A nanobody against a Bacillota MmcQ/YjbR family DNA-binding protein

A loop tryptophan is the most distinctive residue of the site on this MmcQ/YjbR family DNA-binding protein from Bacillota. Around it lie an arginine on a strand and loops rich in proline and aromatic residues. All structures and outcomes below come from computational prediction, and none has been confirmed by experiment.

Target sequence: MTFQETISAYIQERYQITPDFPFKKHPDYLVFRHPRNAKWFALIMPLDAQLLGATENKQLTILTVKLAPELIALLKNQPGYFPAYHMNKEHWLSLSEEIPLSQVFSFIDESYQRSY

Starting nanobody sequence: QVQLVESGGGLVQAGGTLKLSCAASGSISDFSYMAWYRQAPGKQRELVASILRDDRTLYADSVKGRFTISKDNAENTLYLRMNSLKPEDTAVYYCKAELATLTGRVDYWGQGTQVTVSS

Predicted structure:
Amino acid sequence: MTFQETISAYIQERYQITPDFPFKKHPDYLVFRHPRNAKWFALIMPLDAQLLGATENKQLTILTVKLAPELIALLKNQPGYFPAYHMNKEHWLSLSEEIPLSQVFSFIDESYQRSY
Amino acid sequence: QVQLVESGGGLVQAGGTLKLSCAASGSISDFSYMAWYRQAPGKQRELVASILRDDRTLYADSVKGRFTISKDNAENTLYLRMNSLKPEDTAVYYCKAELATLTGRVDYWGQGTQVTVSS
């Protein structure tokens, strides 16, 4: 299963939420939102790594989640993490599929709770 | 800048029907999400019904089966058809639209239309 499929399956099983595709010009970007208030808590975007500051011309699938600013400050310069792409960088953090799934799922759960 | 203007509210007897409209000043096909919210006196604003760009809908349990959300892209209008109205449906109803851009999410709200259901 791809990184996107794995995340989507986790969120469906845990929260019974399916994603929607709010970016008209980027139909492959997807968003998971709270049903009751429509707030976004997870975004999955296939991006050119150069848009994240990498020197290589490579496609990455990234997950962007809302986390505590203190945790973002600790993680944002570590391998596999990036300052949030287009989202508020103080409150959002982007990560790649090289991050262990157990951590990815924990961050999704924190983002869900912080966005509610 | 998008403006949303609600209409169609009013006074109706319990069991009656109303159809709310929300006219947008721009193309609603660009919105990722549109919704009706309501706020009764002394209560917090709550979701009534929503519709995504792909036409998936969601309804609050209290209105499921009685209310229908729809949109008309050609008329740039969102609708809420409300059947079997109850006094508990009395509230100001607000239209909401979401535009997703590369810089984030922009929400637009209408000013609301009053619905009053008498017993």

Residues are numbered sequentially along each chain, without an antibody numbering scheme. Every mutation is in the nanobody, and each mutant is built on and compared with the reference, the best design up to that point. At first, the reference is the starting nanobody.

1. With methionine in place of Glu98 and asparagine in place of Leu102, the mutant is far less likely to bind, by the model. In the reference, Glu98 of CDR3 forms a salt bridge with target Arg33 and a hydrogen bond with target Trp40, while Leu102 rests against target His26 and His86. The mutant has no reliable predicted pose. Loss of either the charge pair or the leucine's packing could be responsible.

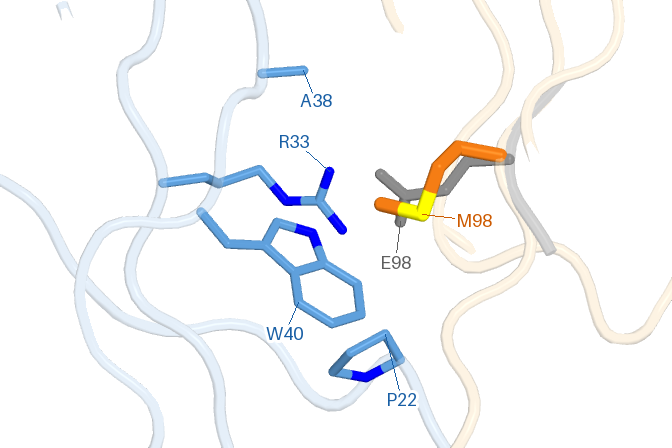
Methionine (orange) in place of Glu98 (gray), laid onto the reference pose, with target Pro22, Arg33, Ala38 and Trp40 in blue. Here and below, any dashes link polar atoms that lie close in one sampled model; a bond that most other predictions lack is treated as absent in the text.

2. Tyrosine in place of Leu52, together with histidine in place of Arg105, is predicted to destabilize the complex. The CDR2 tyrosine keeps the leucine's contact with target Asp20 and also reaches target Arg33. In CDR3, histidine still lies against target Trp40 but lacks the arginine's hydrogen bond to the target's Ala38 backbone. Nanobody Arg53 also loses its bond to the backbone of target Phe21, so the added contact comes with fewer polar ones.

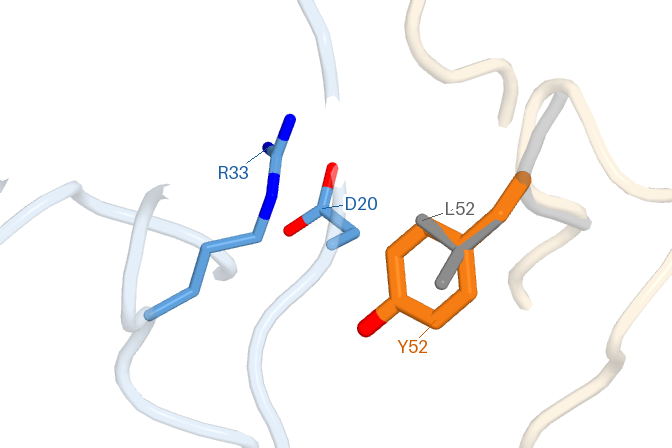
Tyrosine in place of Leu52, with target Asp20 and Arg33.

3. Methionine in place of Arg53 makes the nanobody less likely to bind, by the model. This CDR2 arginine hydrogen-bonds to the backbone of target Phe21 and Pro22 and lies along target Lys24. Methionine preserves only the Lys24 contact. Its side chain has no donor for backbone carbonyls, which suggests that the arginine's value lies in its polar tip.

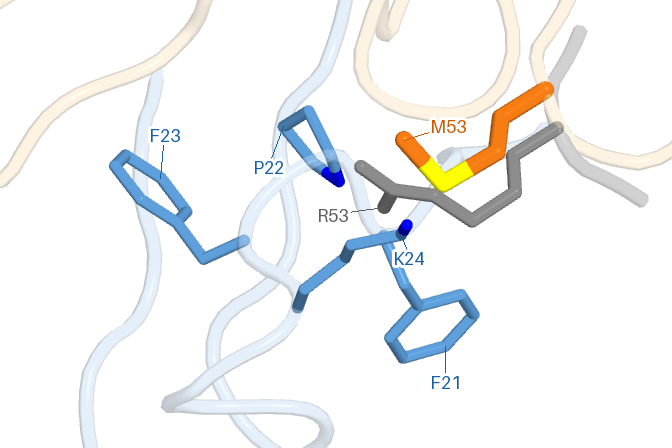
Methionine in place of Arg53, with target Phe21, Pro22, Phe23 and Lys24.

4. A mutant carrying isoleucine in place of Ala100 and lysine in place of Arg105 is predicted to destabilize the complex. Isoleucine meets the same target residues as alanine: Pro22, Phe23 and Trp40. Lysine stays on target Trp40 without bonding to Ala38, and nanobody Leu102 loses both its packing and its backbone hydrogen bond with target His86. The bulkier isoleucine may displace CDR3, although the two mutations cannot be separated here.

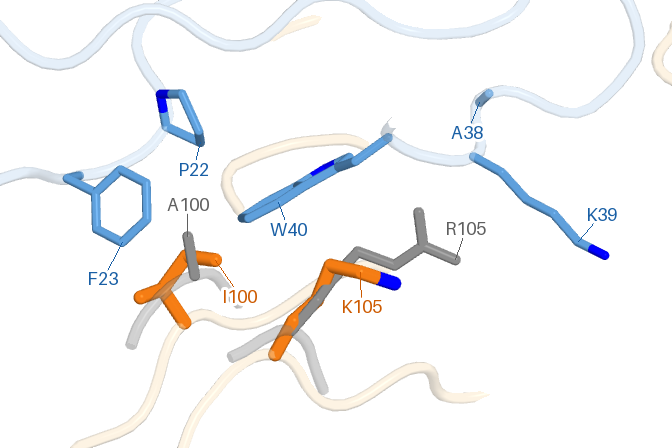
Isoleucine in place of Ala100 and lysine in place of Arg105, with target Pro22, Phe23, Ala38 and Trp40.

5. Tryptophan in place of Asp30 and tyrosine in place of Arg105 give a mutant that, by the model, is less likely to bind. In CDR1, a salt bridge with target Lys24 becomes a simple packing contact. Tyrosine touches target Trp40 but makes no bond to Ala38. Lysine pairs naturally with a carboxylate, so the missing salt bridge is one plausible cost.

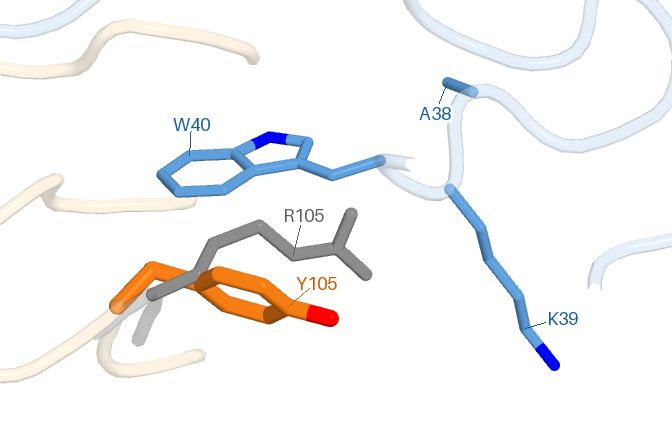
Tyrosine in place of Arg105, with target Ala38, Lys39 and Trp40.

6. Threonine in place of Ser32, combined with leucine in place of Thr101, is predicted to destabilize the complex severely. Residue 32 of CDR1 still sits against target Pro22, and residue 101 of CDR3 still only grazes target Phe23. Nanobody Arg53 loses its hydrogen bond to the target's Phe21 backbone, but the contacts do little to explain so large an effect.

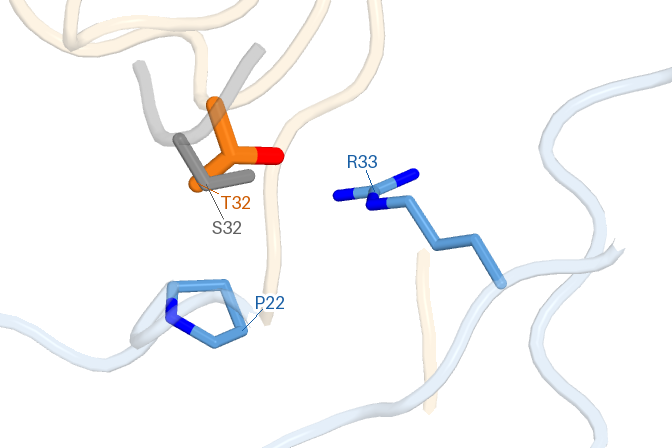
Threonine in place of Ser32, with target Pro22 and Arg33.

7. With phenylalanine in place of Leu58 and glycine in place of Ala100, the nanobody is much less likely to bind, by the model. No dependable pose emerges. Leu58 of CDR2 only brushes target Pro35 in the reference, whereas the Ala100 methyl group nestles among target Pro22, Phe23 and Trp40. Glycine may leave a gap and loosen the loop, though the phenylalanine could also contribute.

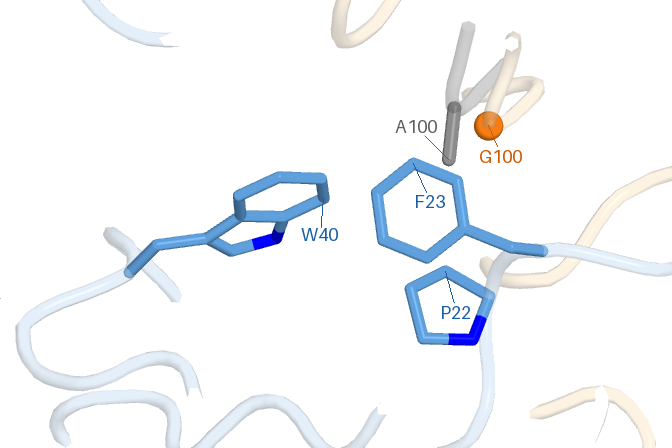
Glycine in place of Ala100, with target Pro22, Phe23 and Trp40.

8. Serine in place of Asp30 and tyrosine in place of Arg53 are together predicted to destabilize the complex greatly. The nanobody can no longer be placed with confidence. Both original residues hold the target loop from Phe21 to Lys24, one by a salt bridge and the other by hydrogen bonds to the backbone. Removing both probably leaves that loop with too few polar partners.

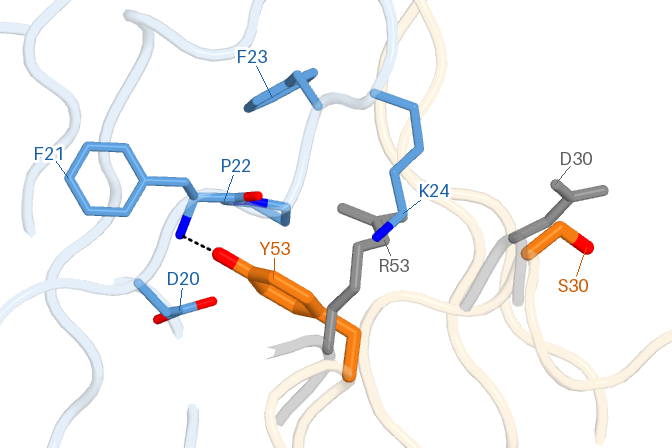
Tyrosine in place of Arg53 and serine in place of Asp30, with target Asp20 through Lys24.

9. The mutant with valine in place of Tyr33 and alanine in place of Gly104 is, by the model, far less likely to bind. The CDR1 tyrosine packs against target Arg33 and Ala38, while the shorter valine only skims target Asp20 and Arg33. Residue 104 has no lasting target contact in either form. Valine may lack the necessary reach, or alanine may restrict the shape of CDR3.

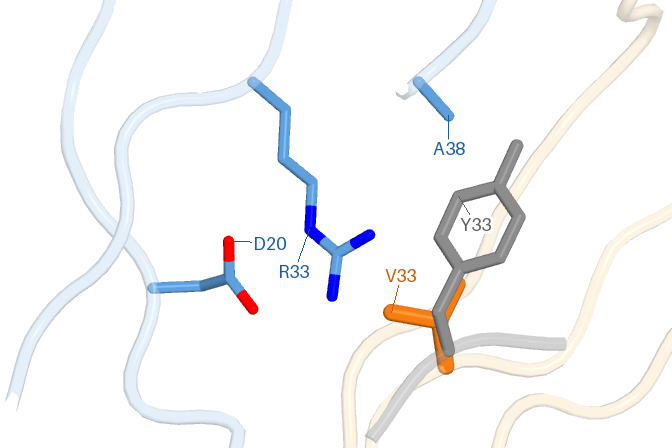
Valine in place of Tyr33, with target Asp20, Arg33 and Ala38.

10. Threonine in place of Ser32, this time with phenylalanine in place of Tyr33, is predicted to destabilize the complex sharply. The pose is uncertain, although only a methyl group is added and a hydroxyl removed. Both mutants containing Thr32 fare very poorly, hinting that a branched side chain fits badly beside target Pro22, but neither tests it alone.

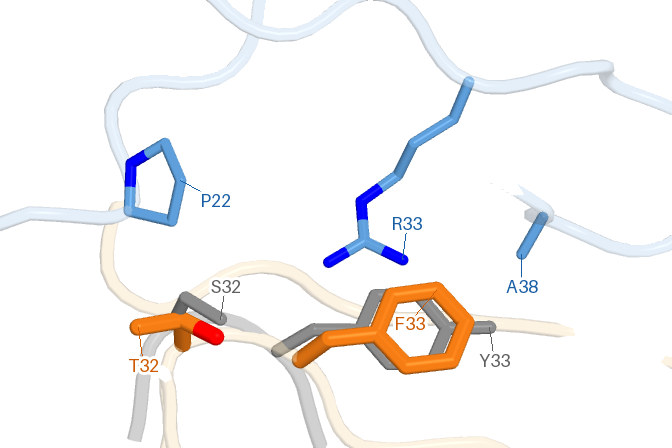
Phenylalanine in place of Tyr33 and threonine in place of Ser32, with target Pro22, Arg33 and Ala38.

11. Threonine in place of Arg53 and tryptophan in place of Ala100 leave the nanobody much less likely to bind, by the model. There is no trustworthy pose to inspect. Threonine is probably too short to reproduce the arginine's bonds to the target backbone, and tryptophan may overfill the space beside target Phe23 and Trp40.

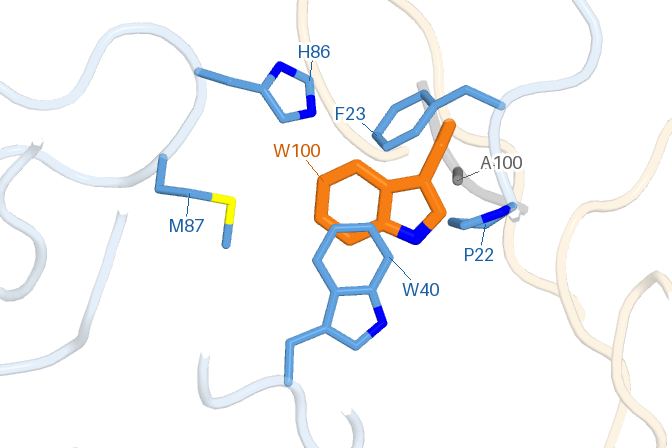
Tryptophan in place of Ala100, with target Pro22, Phe23, Trp40, His86 and Met87.

12. Glutamate in place of Ala100 is predicted to destabilize the complex strongly. This single mutation is enough to abolish a confident pose. The alanine faces the largely nonpolar rings of target Pro22, Phe23 and Trp40, where a larger, charged side chain would probably be crowded and cut off from water.

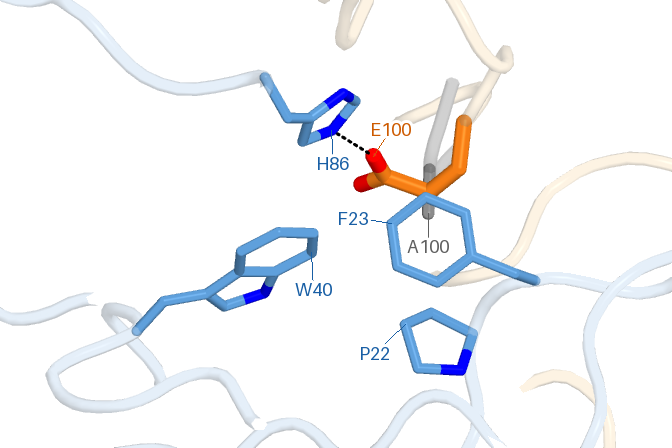
Glutamate in place of Ala100, with target Pro22, Phe23, Trp40 and His86.

13. With methionine in place of Leu58, the mutant is about as likely to bind as the reference, by the model. Methionine turns a glancing contact with target Pro35 into closer packing, apparently too peripheral to matter. Leu58 is retained.

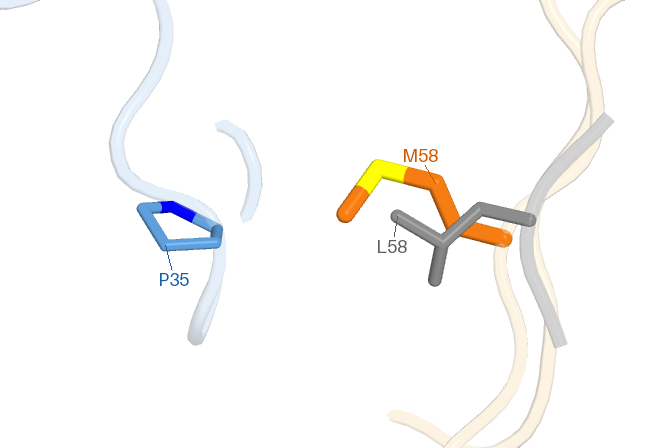
Methionine in place of Leu58, with target Pro35.

14. Tryptophan in place of Tyr33, along with valine in place of Thr101, is predicted to stabilize the complex. Tryptophan covers target Arg33 and Ala38 as tyrosine does. Valine lightly touches target Trp40 as well as Phe23, while nanobody Leu102 gives up its backbone bond to target His86. Exchanging threonine's hydroxyl for a methyl may suit these aromatic neighbors, but the contacts do not settle which mutation helps. This mutant becomes the reference.

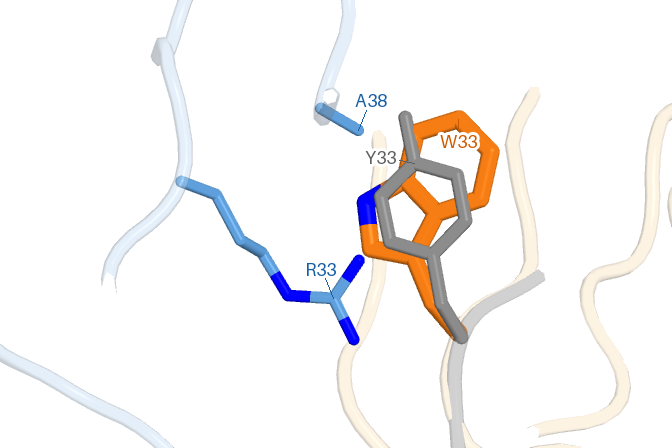
Tryptophan in place of Tyr33, with target Arg33 and Ala38.

15. Proline in place of Arg105 makes the nanobody more likely to bind, by the model. In the reference, the arginine bonds to the target's Ala38 backbone and packs against Lys39 and Trp40, but sits close to the like charge of target Arg33. Proline keeps only the Trp40 contact, so the Ala38 bond is dispensable here. Relief of repulsion and a stiffer CDR3 are both possible explanations. Tyrosine and histidine also remove the arginine in earlier, poorer mutants, though alongside other mutations. Pro105 is carried forward.

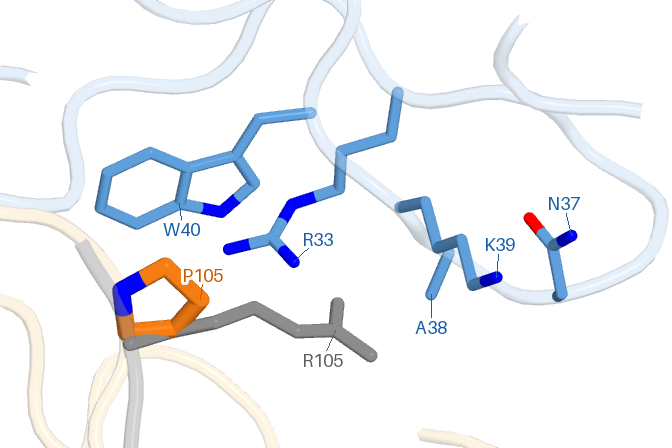
Proline in place of Arg105, with target Arg33, Ala38, Lys39 and Trp40.

16. Glutamate in place of Ser32 and tryptophan in place of Glu98 are predicted to destabilize the complex drastically. No convincing pose remains. As in mutant 1, target Arg33 loses its acidic partner at position 98. The new glutamate also brings bulk and charge to the position facing target Pro22, so either mutation may be at fault.

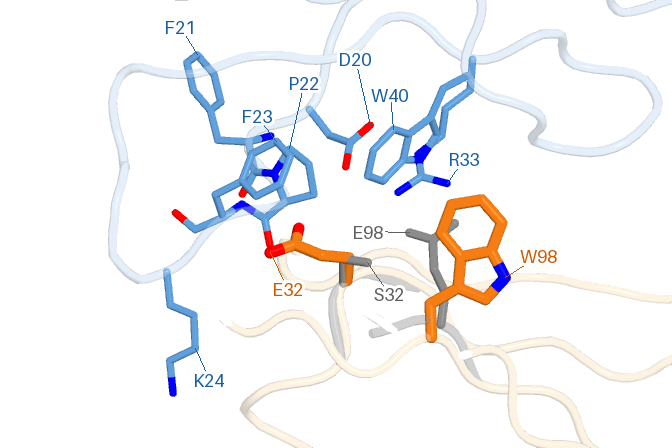
Tryptophan in place of Glu98 and glutamate in place of Ser32, laid onto the reference pose, with target Pro22, Arg33 and Trp40.

17. Tyrosine in place of Trp33 is predicted to leave the stability of the complex essentially unchanged. Both rings lie against target Arg33 and Ala38. This reversion points to Val101 as the likelier source of the gain in mutant 14, although Pro105 is now present too. The reference keeps Trp33.

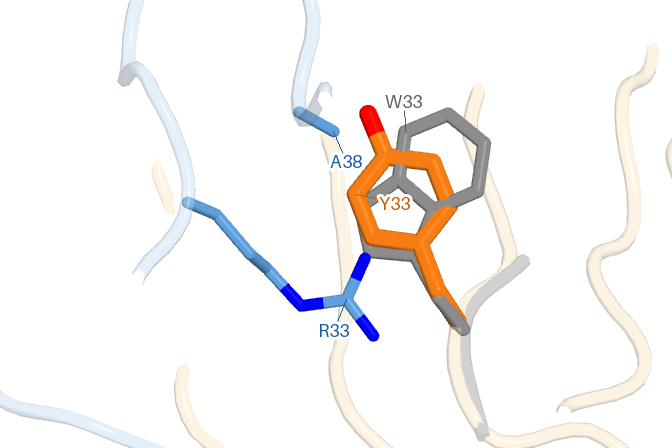
Tyrosine in place of Trp33, with target Arg33 and Ala38.

18. A mutant with tyrosine in place of Arg56 and isoleucine in place of Ala100 is far less likely to bind, by the model. Its placement on the target is unresolved. Arg56 of CDR2 hydrogen-bonds to target Thr18 and the backbone of Pro19, a pattern tyrosine is unlikely to match. Isoleucine may add crowding, as suspected in mutant 4.

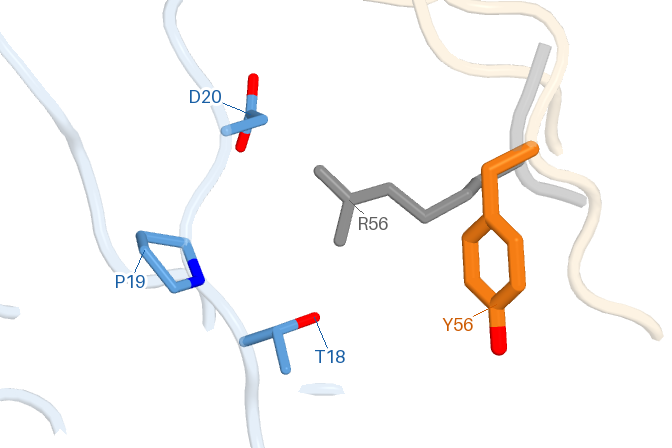
Tyrosine in place of Arg56, laid onto the reference pose, with target Thr18, Pro19 and Asp20.

19. Leucine in place of Trp33, paired with glutamate in place of Thr103, is predicted to stabilize the complex. Leucine keeps the contact with target Arg33 but not Ala38. Where the CDR3 threonine only grazes target His86 and Met87, glutamate packs against His86 and hydrogen-bonds to it. Nanobody framework residues Tyr37 and Leu47 now engage target Asn37, through a hydrogen bond to its backbone and packing respectively. Meanwhile, nanobody Arg56 loses a bond to target Thr18, and Glu98 loses one to target Trp40. The new contacts appear to outweigh these losses, though neither mutation is tested alone. Both are kept.

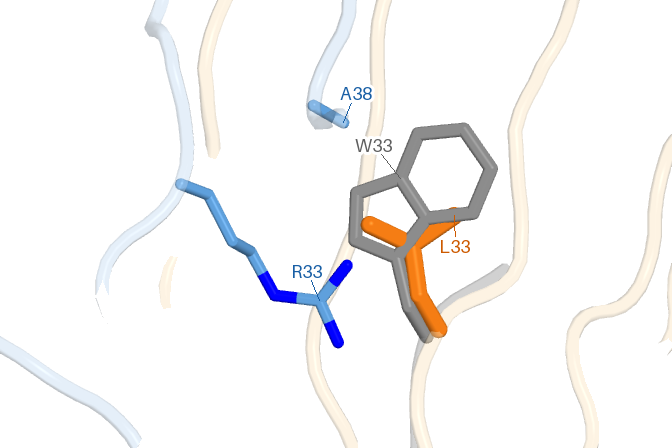
Leucine in place of Trp33, with target Arg33 and Ala38.

Mutant 19 is the best design overall. It differs from the start by Leu33, Val101, Glu103 and Pro105, has a confidently predicted interface, and is far more likely to bind, by the model.

Final nanobody sequence: QVQLVESGGGLVQAGGTLKLSCAASGSISDFSLMAWYRQAPGKQRELVASILRDDRTLYADSVKGRFTISKDNAENTLYLRMNSLKPEDTAVYYCKAELAVLEGPVDYWGQGTQVTVSS

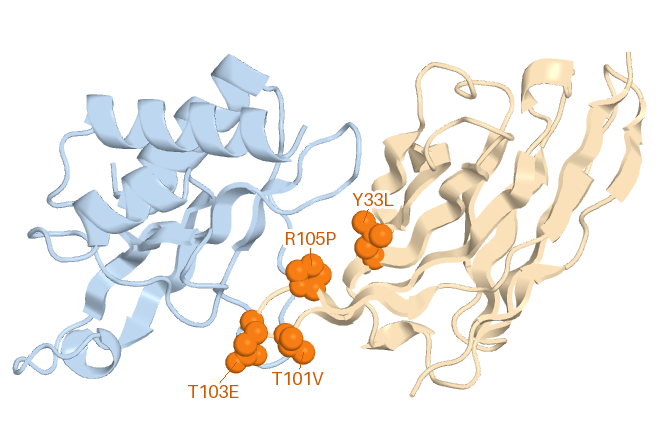
The final complex, with the target in pale blue, the nanobody in pale orange and the side chains that differ from the start as orange spheres.

The predictions favor a nanobody with a small, nonpolar alanine at position 100, set against target Pro22, Phe23 and Trp40 and surrounded by well-matched polar contacts. Arginine at 53, and probably at 56, supplies hydrogen bonds to the target backbone between Thr18 and Pro22. Acidic residues at 30 and 98 pair with target Lys24 and Arg33, and proline at 105 is preferred to arginine against target Trp40. The best design also has leucine at 102 among the target's aromatic residues, glutamate at 103 beside target His86, valine at 101 and framework contacts with target Asn37. Position 33 accepts tyrosine, tryptophan or leucine against target Arg33, and closer packing at 58 brings no predicted gain.

The clearest changes to avoid are glutamate at 100 and loss of the hydrogen-bonding arginine at 53. On evidence from paired mutations only, the predictions also disfavor glycine or bulky residues at 100, anything larger than serine at 32, and removal of either salt bridge.